The starting design is an 84-residue helical minibinder that lays three helices against the transcriptional regulator BetI.

Target sequence: IALIARLAGVSNGIISHYFQDKNGLIAATMRHLMNALIQTVRDRRQALTDDSPRAHLQVIIEGNFDASQVNGPAMKAWLAFWATSMHHPSLHRLQRINDHRLYSNLCCQFRRALPLEQARNAARWLAALIDGLWLRGALSGDAFDTE

Starting design: MTDEEREFERYFSDALDELFAAVARNSPDVHEVLLAQFRRQAERLRGNPEALADLKLMGRLVAERLGDRPEAAEALLEAVRRVN

This is the structural model for those sequences.
């Protein structure tokens, strides 16, 4: 709980106040981590000099594996979120929003050169690969920086 | 191979190259994820032959990047061949 509060930017005293609203605290933490991911991708995109679809795809992918997302506390928070979201519609909705954001970013880049249905197919599987590879790394217990 | 297939292959291959660079490819756990996700997508696309054709092409492109894992590459290629 203290870890979740720190990642959400709230004090431990606020955790005691929200003790019965753990799902609200989890959601706030996940919005915080999602915003960090979004900002990482945005910053890297703004630094691009190469406008190619490959360069943009690189930025999107690297953002998901950035240190802000693959450190021990962040990985534990994401795992707690996913496990809890299976049982709570509000967290499930937030998870769907996060999944759609990744999918849409990828599809936008594939769409620059591919027909719509091919871009959708590529984006769907690439998003699934990103999530699966991230999850597998998190379950191994090591940060990706050491792998 | 059609021009459309060539473009799809090129753009998806670029994305795969970036993905494997980002996750320090050759991790022993990577091939299990790749195979599991392929099978999941094949099931989701049951009854959609055009999407399954795209998935099969993408599966072959992934298998090509498993050169250091020949048994994993073969397992994925076998899964690709079984998609109807």
């Amino acid at each position: 709980i203290a870890l979740i509060a720190r990642l959400a930017g709230v004090s431990n005293g606020i955790i005691s106040h929200y003790f019965q609203d753990k799902n609200g605290l989890i959601a706030a933490t996940m919005r915080h981590l999602m915003n960090a991911l979004i900002q990482t991708v945005r910053d890297r995109r703004q630094a691009l000099t190469d406008d190619s679809p490959r360069a943009h795809l690189q930025v999107i992918i690297e953002g998901n594996f950035d240190a802000s997302q693959v450190n021990g506390p962040a990985m534990k928070a994401w795992l707690a979120f996913w496990a809890t979201s299976m049982h709570h519609p509000s967290l499930h909705r937030l998870q769907r929003i996060n999944d759609h954001r990744l999918y849409s970013n990828l599809c936008c880049q594939f769409r620059r050169a591919l027909p719509l249905e091919q871009a959708r197919n590529a984006a769907r599987w690439l998003a699934a690969l990103i999530d699966g590879l991230w999850l597998r790394g998190a379950l191994s217990g090591d940060a990706f920086d050491t792998e | 191979m059609t021009d459309e297939e060539r473009e799809f292959e090129r753009y998806f291959s670029d994305a795969l190259d970036e993905l494997f660079a980002a996750v320090a490819r050759n991790s022993p756990d990577v091939h299990e994820v790749l195979l599991a996700q392929f099978r999941r997508q094949a099931e989701r696309l049951r009854g959609n032959p055009e999407a399954l054709a795209d998935l099969k092409l993408m599966g072959r492109l992934v298998a090509e990047r498993l050169g250091d894992r020949p048994e994993a590459a073969e397992a994925l290629l076998e899964a690709v061949r079984r998609v109807n």

The binder's first helix runs past the target's Arg54, Phe65 and Phe110, its second crosses Leu129, Leu133 and Arg136, and all three meet Trp125. Every structure here is a computed model, and every binding outcome is a prediction from those models rather than a measurement. Changed residues always belong to the binder, and the partners they touch belong to the target.

The first step puts alanine in place of Gly59, which grazes the target's Trp125. The change is predicted to be harmful. No reliable binding arrangement emerges, perhaps because this spot lacks room for even a methyl group.

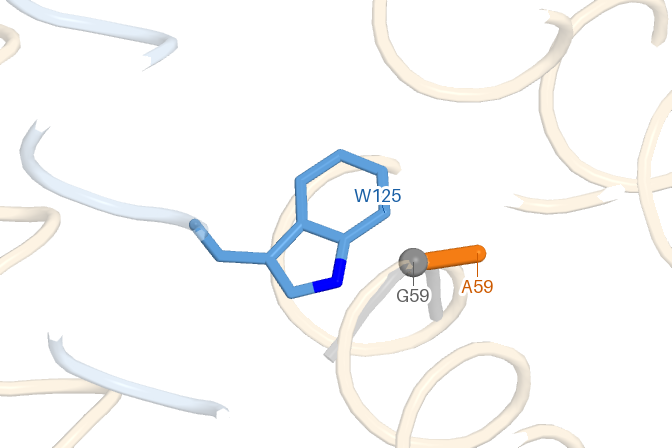
Alanine in place of Gly59 near Trp125, with the old side chain gray, the new one orange and target residues blue. These views use one predicted model apiece and draw its polar contacts as dashes; the text counts only contacts that most of the models share.

Next comes asparagine in place of Asp14, which forms a salt bridge with the target's Arg54. Predicted affinity is about the same, and the starting design stays. Asparagine hydrogen-bonds to Arg54, suggesting that a neutral polar partner suffices.

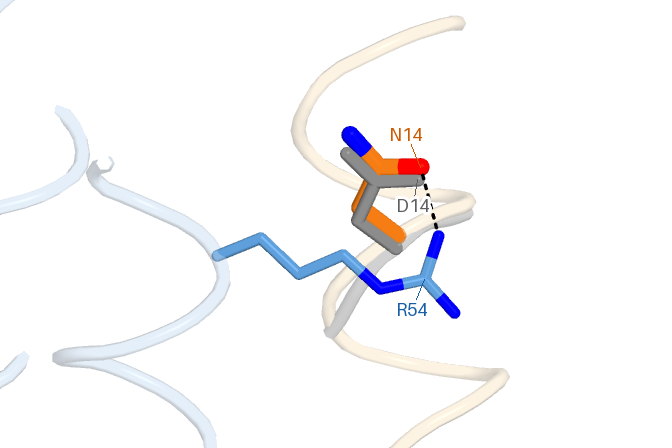
Asparagine in place of Asp14, beside the target's Arg54.

Arginine in place of Glu4, which brushes Gln118, comes with proline in place of Met58, which rests against Asn121, Ala122 and Trp125. The pair is computed to be unfavorable, and the complex cannot be modeled with confidence. Proline tends to break helices and is the likelier cause, though neither change is tested alone.

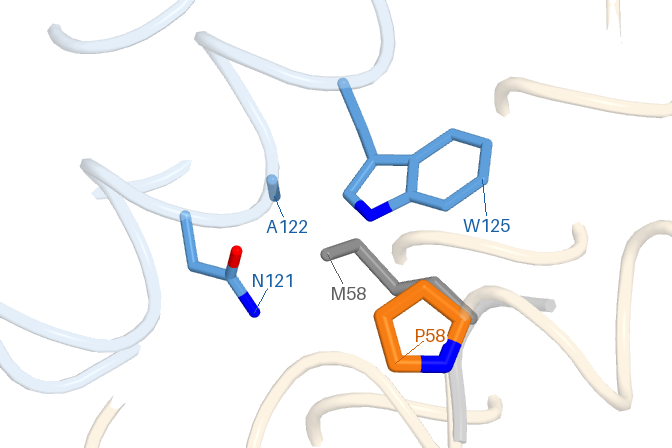
Proline in place of Met58, with the target's Asn121, Ala122 and Trp125.

The following step puts isoleucine in place of Ser27, a loop residue with no lasting target contact. This design is expected to be a much stronger binder and becomes the running best. Isoleucine settles against Leu133 and Arg136, probably covering greasy surface that the small, polar serine leaves open.

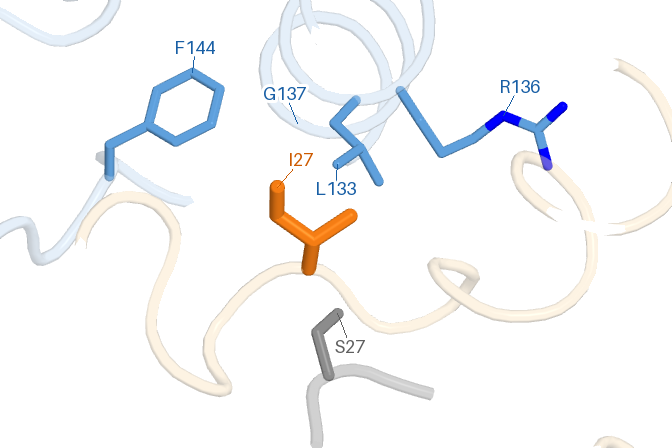
Isoleucine in place of Ser27, with the target's Leu133, Arg136, Gly137 and Phe144.

Aspartate in place of Glu32, a salt-bridge partner of Arg136, is paired with methionine in place of Gln37, which lies on Ala128 and Leu129. Predicted affinity is far lower. Methionine adds contact with Gly132, but the shorter aspartate hardly reaches Arg136, and the binder's Ile27 slips off that arginine too. Weaker engagement of Arg136 may explain the loss.

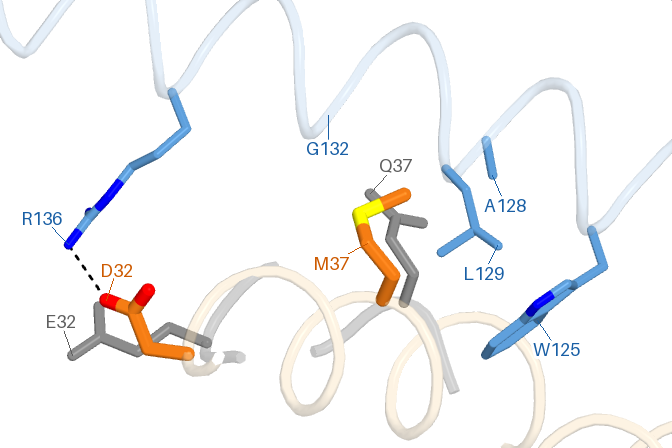
Methionine in place of Gln37 and aspartate in place of Glu32, with the target's Ala128, Leu129, Gly132 and Arg136.

Another step tries lysine in place of Val23, which touches Phe65 and Leu133, and leucine in place of Gly59, at the edge of Trp125. Together they are predicted to be very harmful, leaving no trustworthy placement. A charge in a hydrophobic patch could be responsible, as could crowding at position 59, which would fit the alanine result.

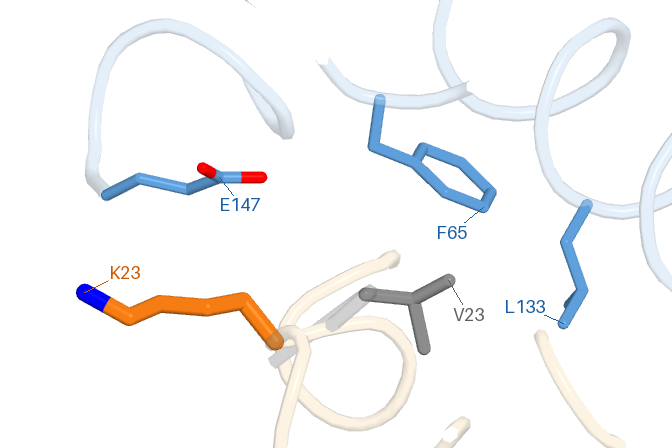
Lysine in place of Val23, with the target's Phe65, Leu133 and Glu147.

Aspartate in place of Gln37, on Ala128 and Leu129, accompanies asparagine in place of Gln41, on Trp125. The result is computed to be strongly unfavorable. Aspartate touches all three of those residues, while asparagine nearly loses Trp125. Setting a charge against this nonpolar surface is plausibly costly, though the shortened side chain at 41 may contribute.

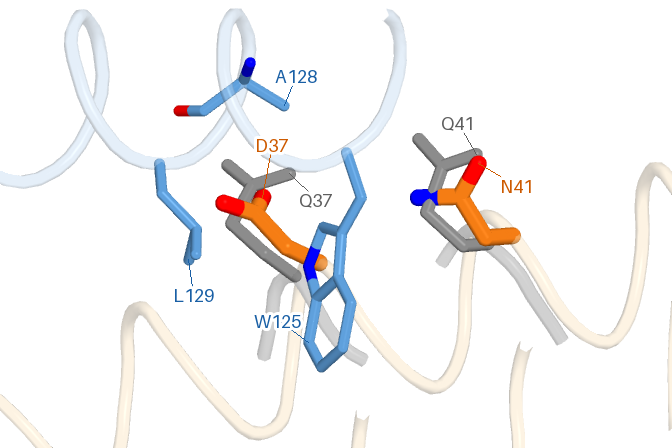
Aspartate in place of Gln37 and asparagine in place of Gln41, with the target's Trp125, Ala128 and Leu129.

Leucine in place of Glu18 is then combined with asparagine in place of Gln37. The glutamate bridges to Arg54 and touches Gln58 but sits near the like-charged Glu62; the glutamine contacts Ala128 and Leu129. Predicted affinity is higher, and both changes enter the running best. Leucine lies against Arg54, Leu57 and Gln58, while asparagine adds hydrogen bonds to Trp125 and the backbone of Ala128. Either the relieved repulsion or the new bonds could account for the gain.

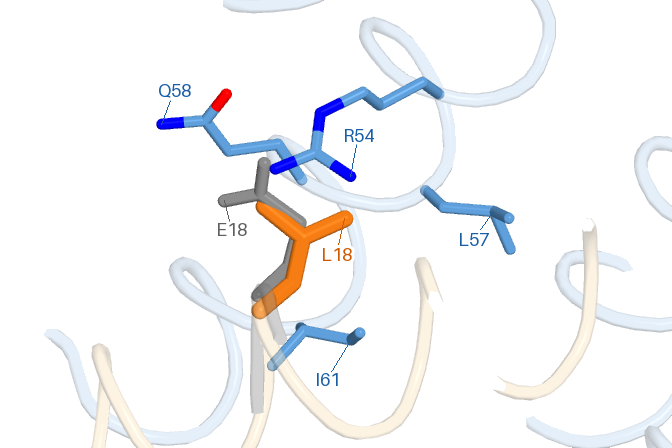
Leucine in place of Glu18, with the target's Arg54, Leu57, Gln58 and Ile61.

The next step puts isoleucine in place of both Leu18, which touches Arg54, Leu57 and Gln58, and Asn37, which hydrogen-bonds to Trp125 and Ala128. A much weaker binder is expected. Position 18 trades Leu57 for Ile61, and position 37 loses its hydrogen bonds and touches only Gly132. Isoleucine's branched shape may fit poorly at either site.

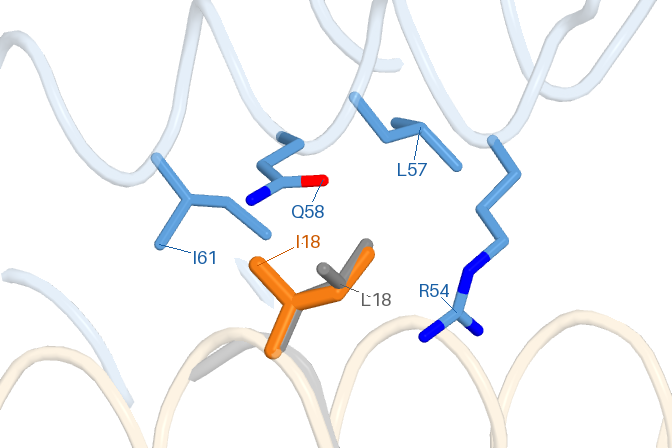
Isoleucine in place of Leu18, with the target's Arg54, Leu57, Gln58 and Ile61.

Leucine in place of Glu4, now against Pro115 and Gln118, comes with methionine in place of Leu55, against Trp125. The combination is predicted to be harmful. Leucine keeps only Pro115, and methionine still meets Trp125. The lost Gln118 contact might matter, but the two effects are not separated.

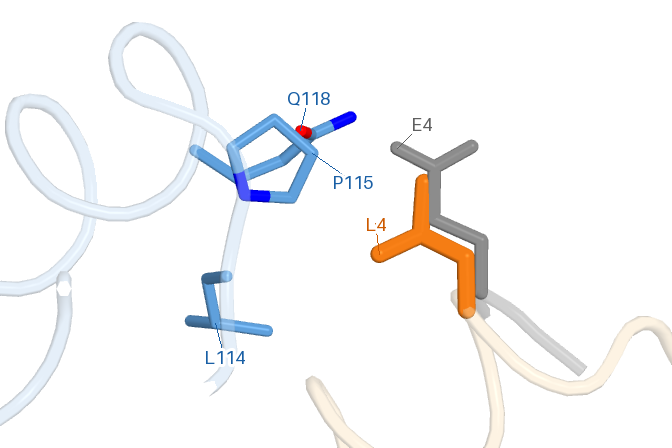
Leucine in place of Glu4, with the target's Leu114, Pro115 and Gln118.

Methionine goes in place of Ala15, which nestles against Phe110 and Leu126. Predicted affinity is much lower, with no dependable model of the complex. The long side chain probably cannot fit where the helix lies so close to the target.

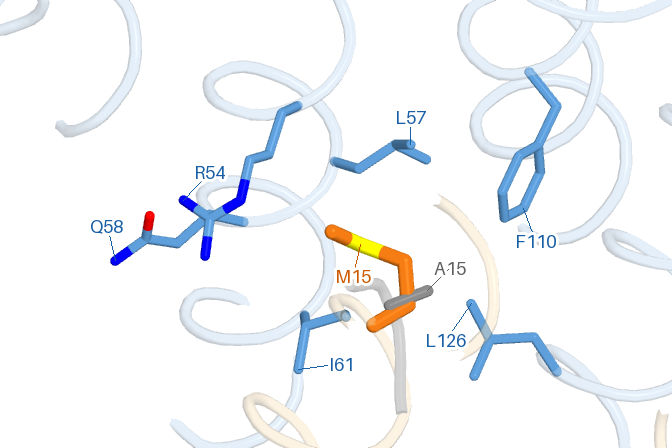
Methionine in place of Ala15, with target residues including Leu57, Ile61, Phe110 and Leu126.

Methionine in place of Leu55, a neighbor of Trp125, is now tried alone. It is computed to be unfavorable. The Trp125 contact persists, so the contacts offer no explanation, but this change could by itself account for the earlier loss alongside leucine at position 4.

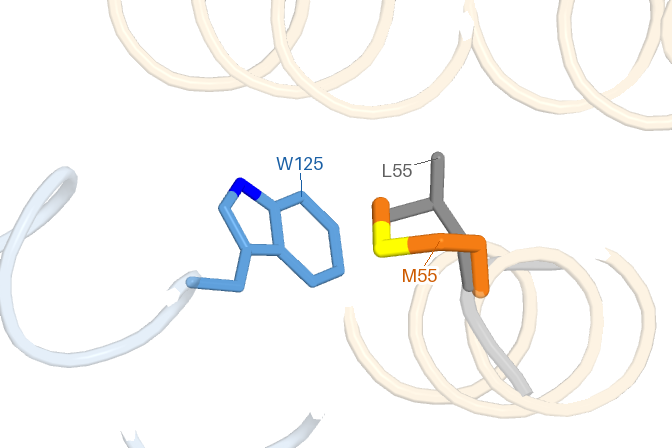
Methionine in place of Leu55, beside the target's Trp125.

One step puts serine in place of both Ala15, on Phe110 and Leu126, and Ile27, on Leu133, Arg136 and Gly137. This is predicted to be very harmful. Ser15 retains only Leu126, and Ser27 has no stable partner. Undoing the earlier gain at 27 likely explains much of the drop, leaving the cost of Ser15 uncertain.

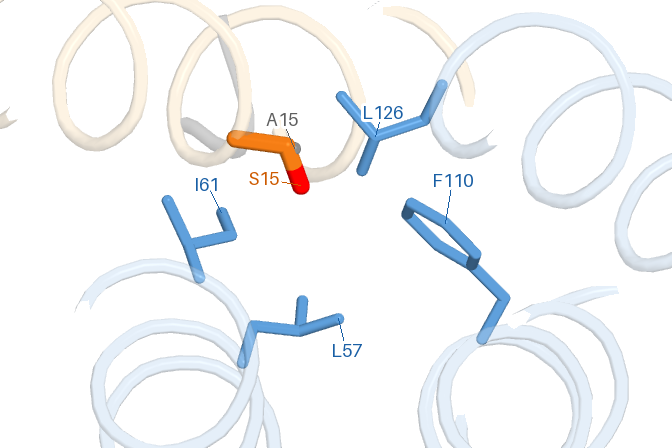
Serine in place of Ala15, with the target's Leu57, Ile61, Phe110 and Leu126.

Serine in place of Ala22, which skims Ile61, Glu62 and Phe65, is paired with leucine in place of Arg40, which has no regular target partner. The design is expected to be a weaker binder. Neither position changes its contacts, although the binder's Ala15 loses Leu126. Serine's lower helix propensity is one possible cause.

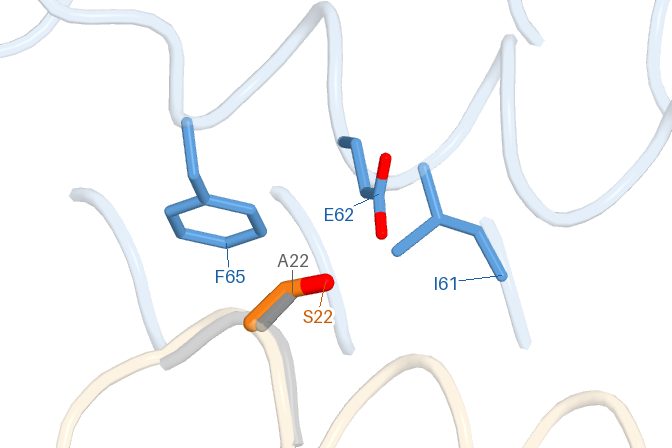
Serine in place of Ala22, with the target's Ile61, Glu62 and Phe65.

Arginine in place of Glu7, which grazes Leu114, comes with glutamate in place of Leu18, which touches Arg54, Leu57 and Gln58. The pair is predicted to be helpful and is carried into the running best. Arginine hydrogen-bonds to the backbone of Ala113, and the restored glutamate regains its Arg54 salt bridge, despite nearby Glu62. Either may help, and leucine at 18 appears dispensable.

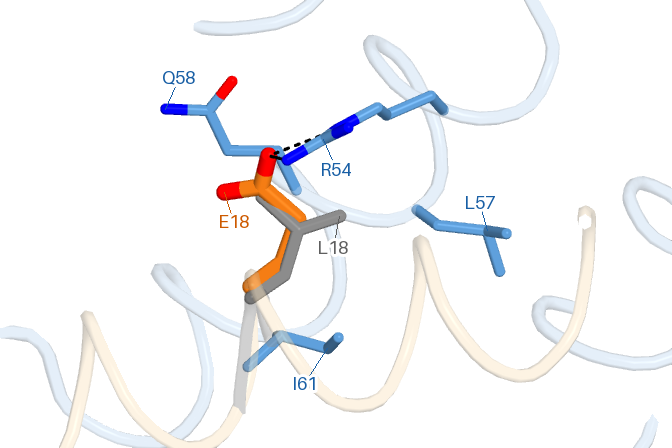
Glutamate in place of Leu18, with the target's Arg54, Leu57, Gln58 and Ile61.

Tyrosine in place of Gln41, on Trp125, is tried with aspartate in place of Glu71, which makes no sustained target contact. The changes are predicted to be harmless but bring no gain, and neither is kept. Tyrosine spreads over Arg124, Trp125 and Ala128 while aspartate stays clear of the target. Contacts lost by the binder's Leu19 and Ile27 may offset the added surface.

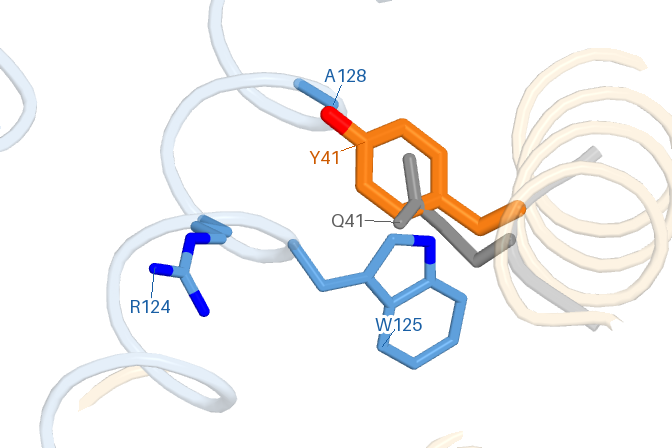
Tyrosine in place of Gln41, with the target's Arg124, Trp125 and Ala128.

Tyrosine in place of Gln41, against Trp125, is then tested alone. Predicted affinity is again essentially unchanged, so glutamine stays. The ring touches Arg124 and Trp125, suggesting that this site accepts bulk without rewarding it.

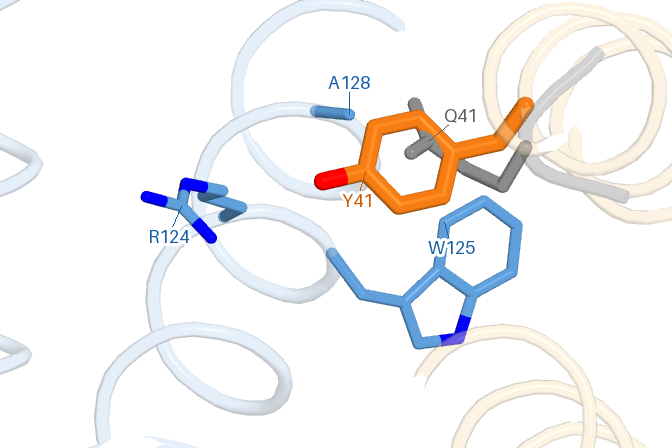
Tyrosine in place of Gln41 as a single change, with the target's Arg124, Trp125 and Ala128.

Leucine in place of Phe12, which lies on Ala122 and Trp125, accompanies aspartate in place of Asn37, on Ala128 and Leu129. The outcome is computed to be strongly unfavorable. Leucine reaches only Ala122, aspartate scarcely touches its neighbors, and the binder's Phe38 also leaves Trp125. Lost aromatic packing and an ill-placed charge are both plausible causes.

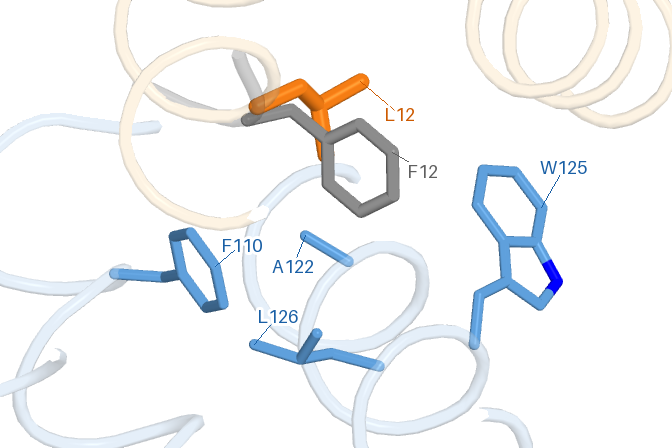
Leucine in place of Phe12, with the target's Phe110, Ala122, Trp125 and Leu126.

The best design overall carries arginine in place of Glu7, isoleucine in place of Ser27 and asparagine in place of Gln37. It is expected to be a much stronger binder than the start, and its interface is modeled with confidence.

Final design: MTDEERRFERYFSDALDELFAAVARNIPDVHEVLLANFRRQAERLRGNPEALADLKLMGRLVAERLGDRPEAAEALLEAVRRVN

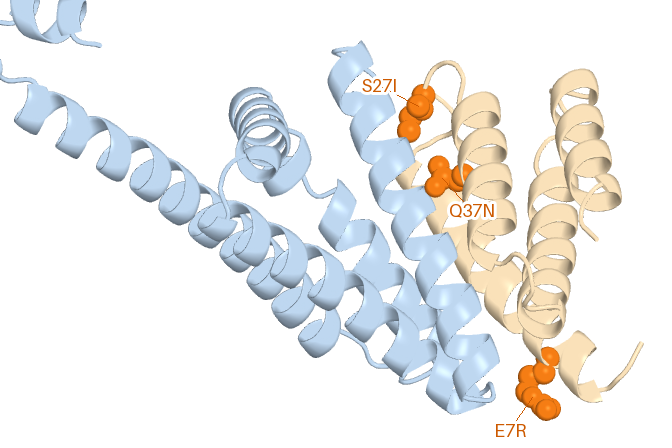
The whole final complex, with the target pale blue, the binder pale orange and side chains that differ from the start as orange spheres.

The predictions favor a hydrophobic core around the target's Trp125, supplied by the binder's Phe12, Phe38, Leu55 and Met58, with Leu19 and Val23 covering the patch at Phe65. The clearest gain comes from isoleucine at binder position 27, which in the final model reaches Leu133, Arg136, Gly137 and Phe144. Tight spots favor small residues: alanine at 15 and glycine at 59. Position 37 seems to suit a neutral amide, although asparagine is never tested alone and its hydrogen bonds do not persist in the final model.

At the rim, the favored design offers acids to the target's Arg54 and Arg136 and an arginine to the backbone of Ala113, while asparagine at binder position 14 and tyrosine at 41 are tolerated. The predictions argue against added bulk at 15 or 59 and methionine at 55. On the weaker evidence of paired changes, they also disfavor aspartate or hydrophobic residues at 37, lysine at 23, proline at 58 and shorter side chains at 12 or 32.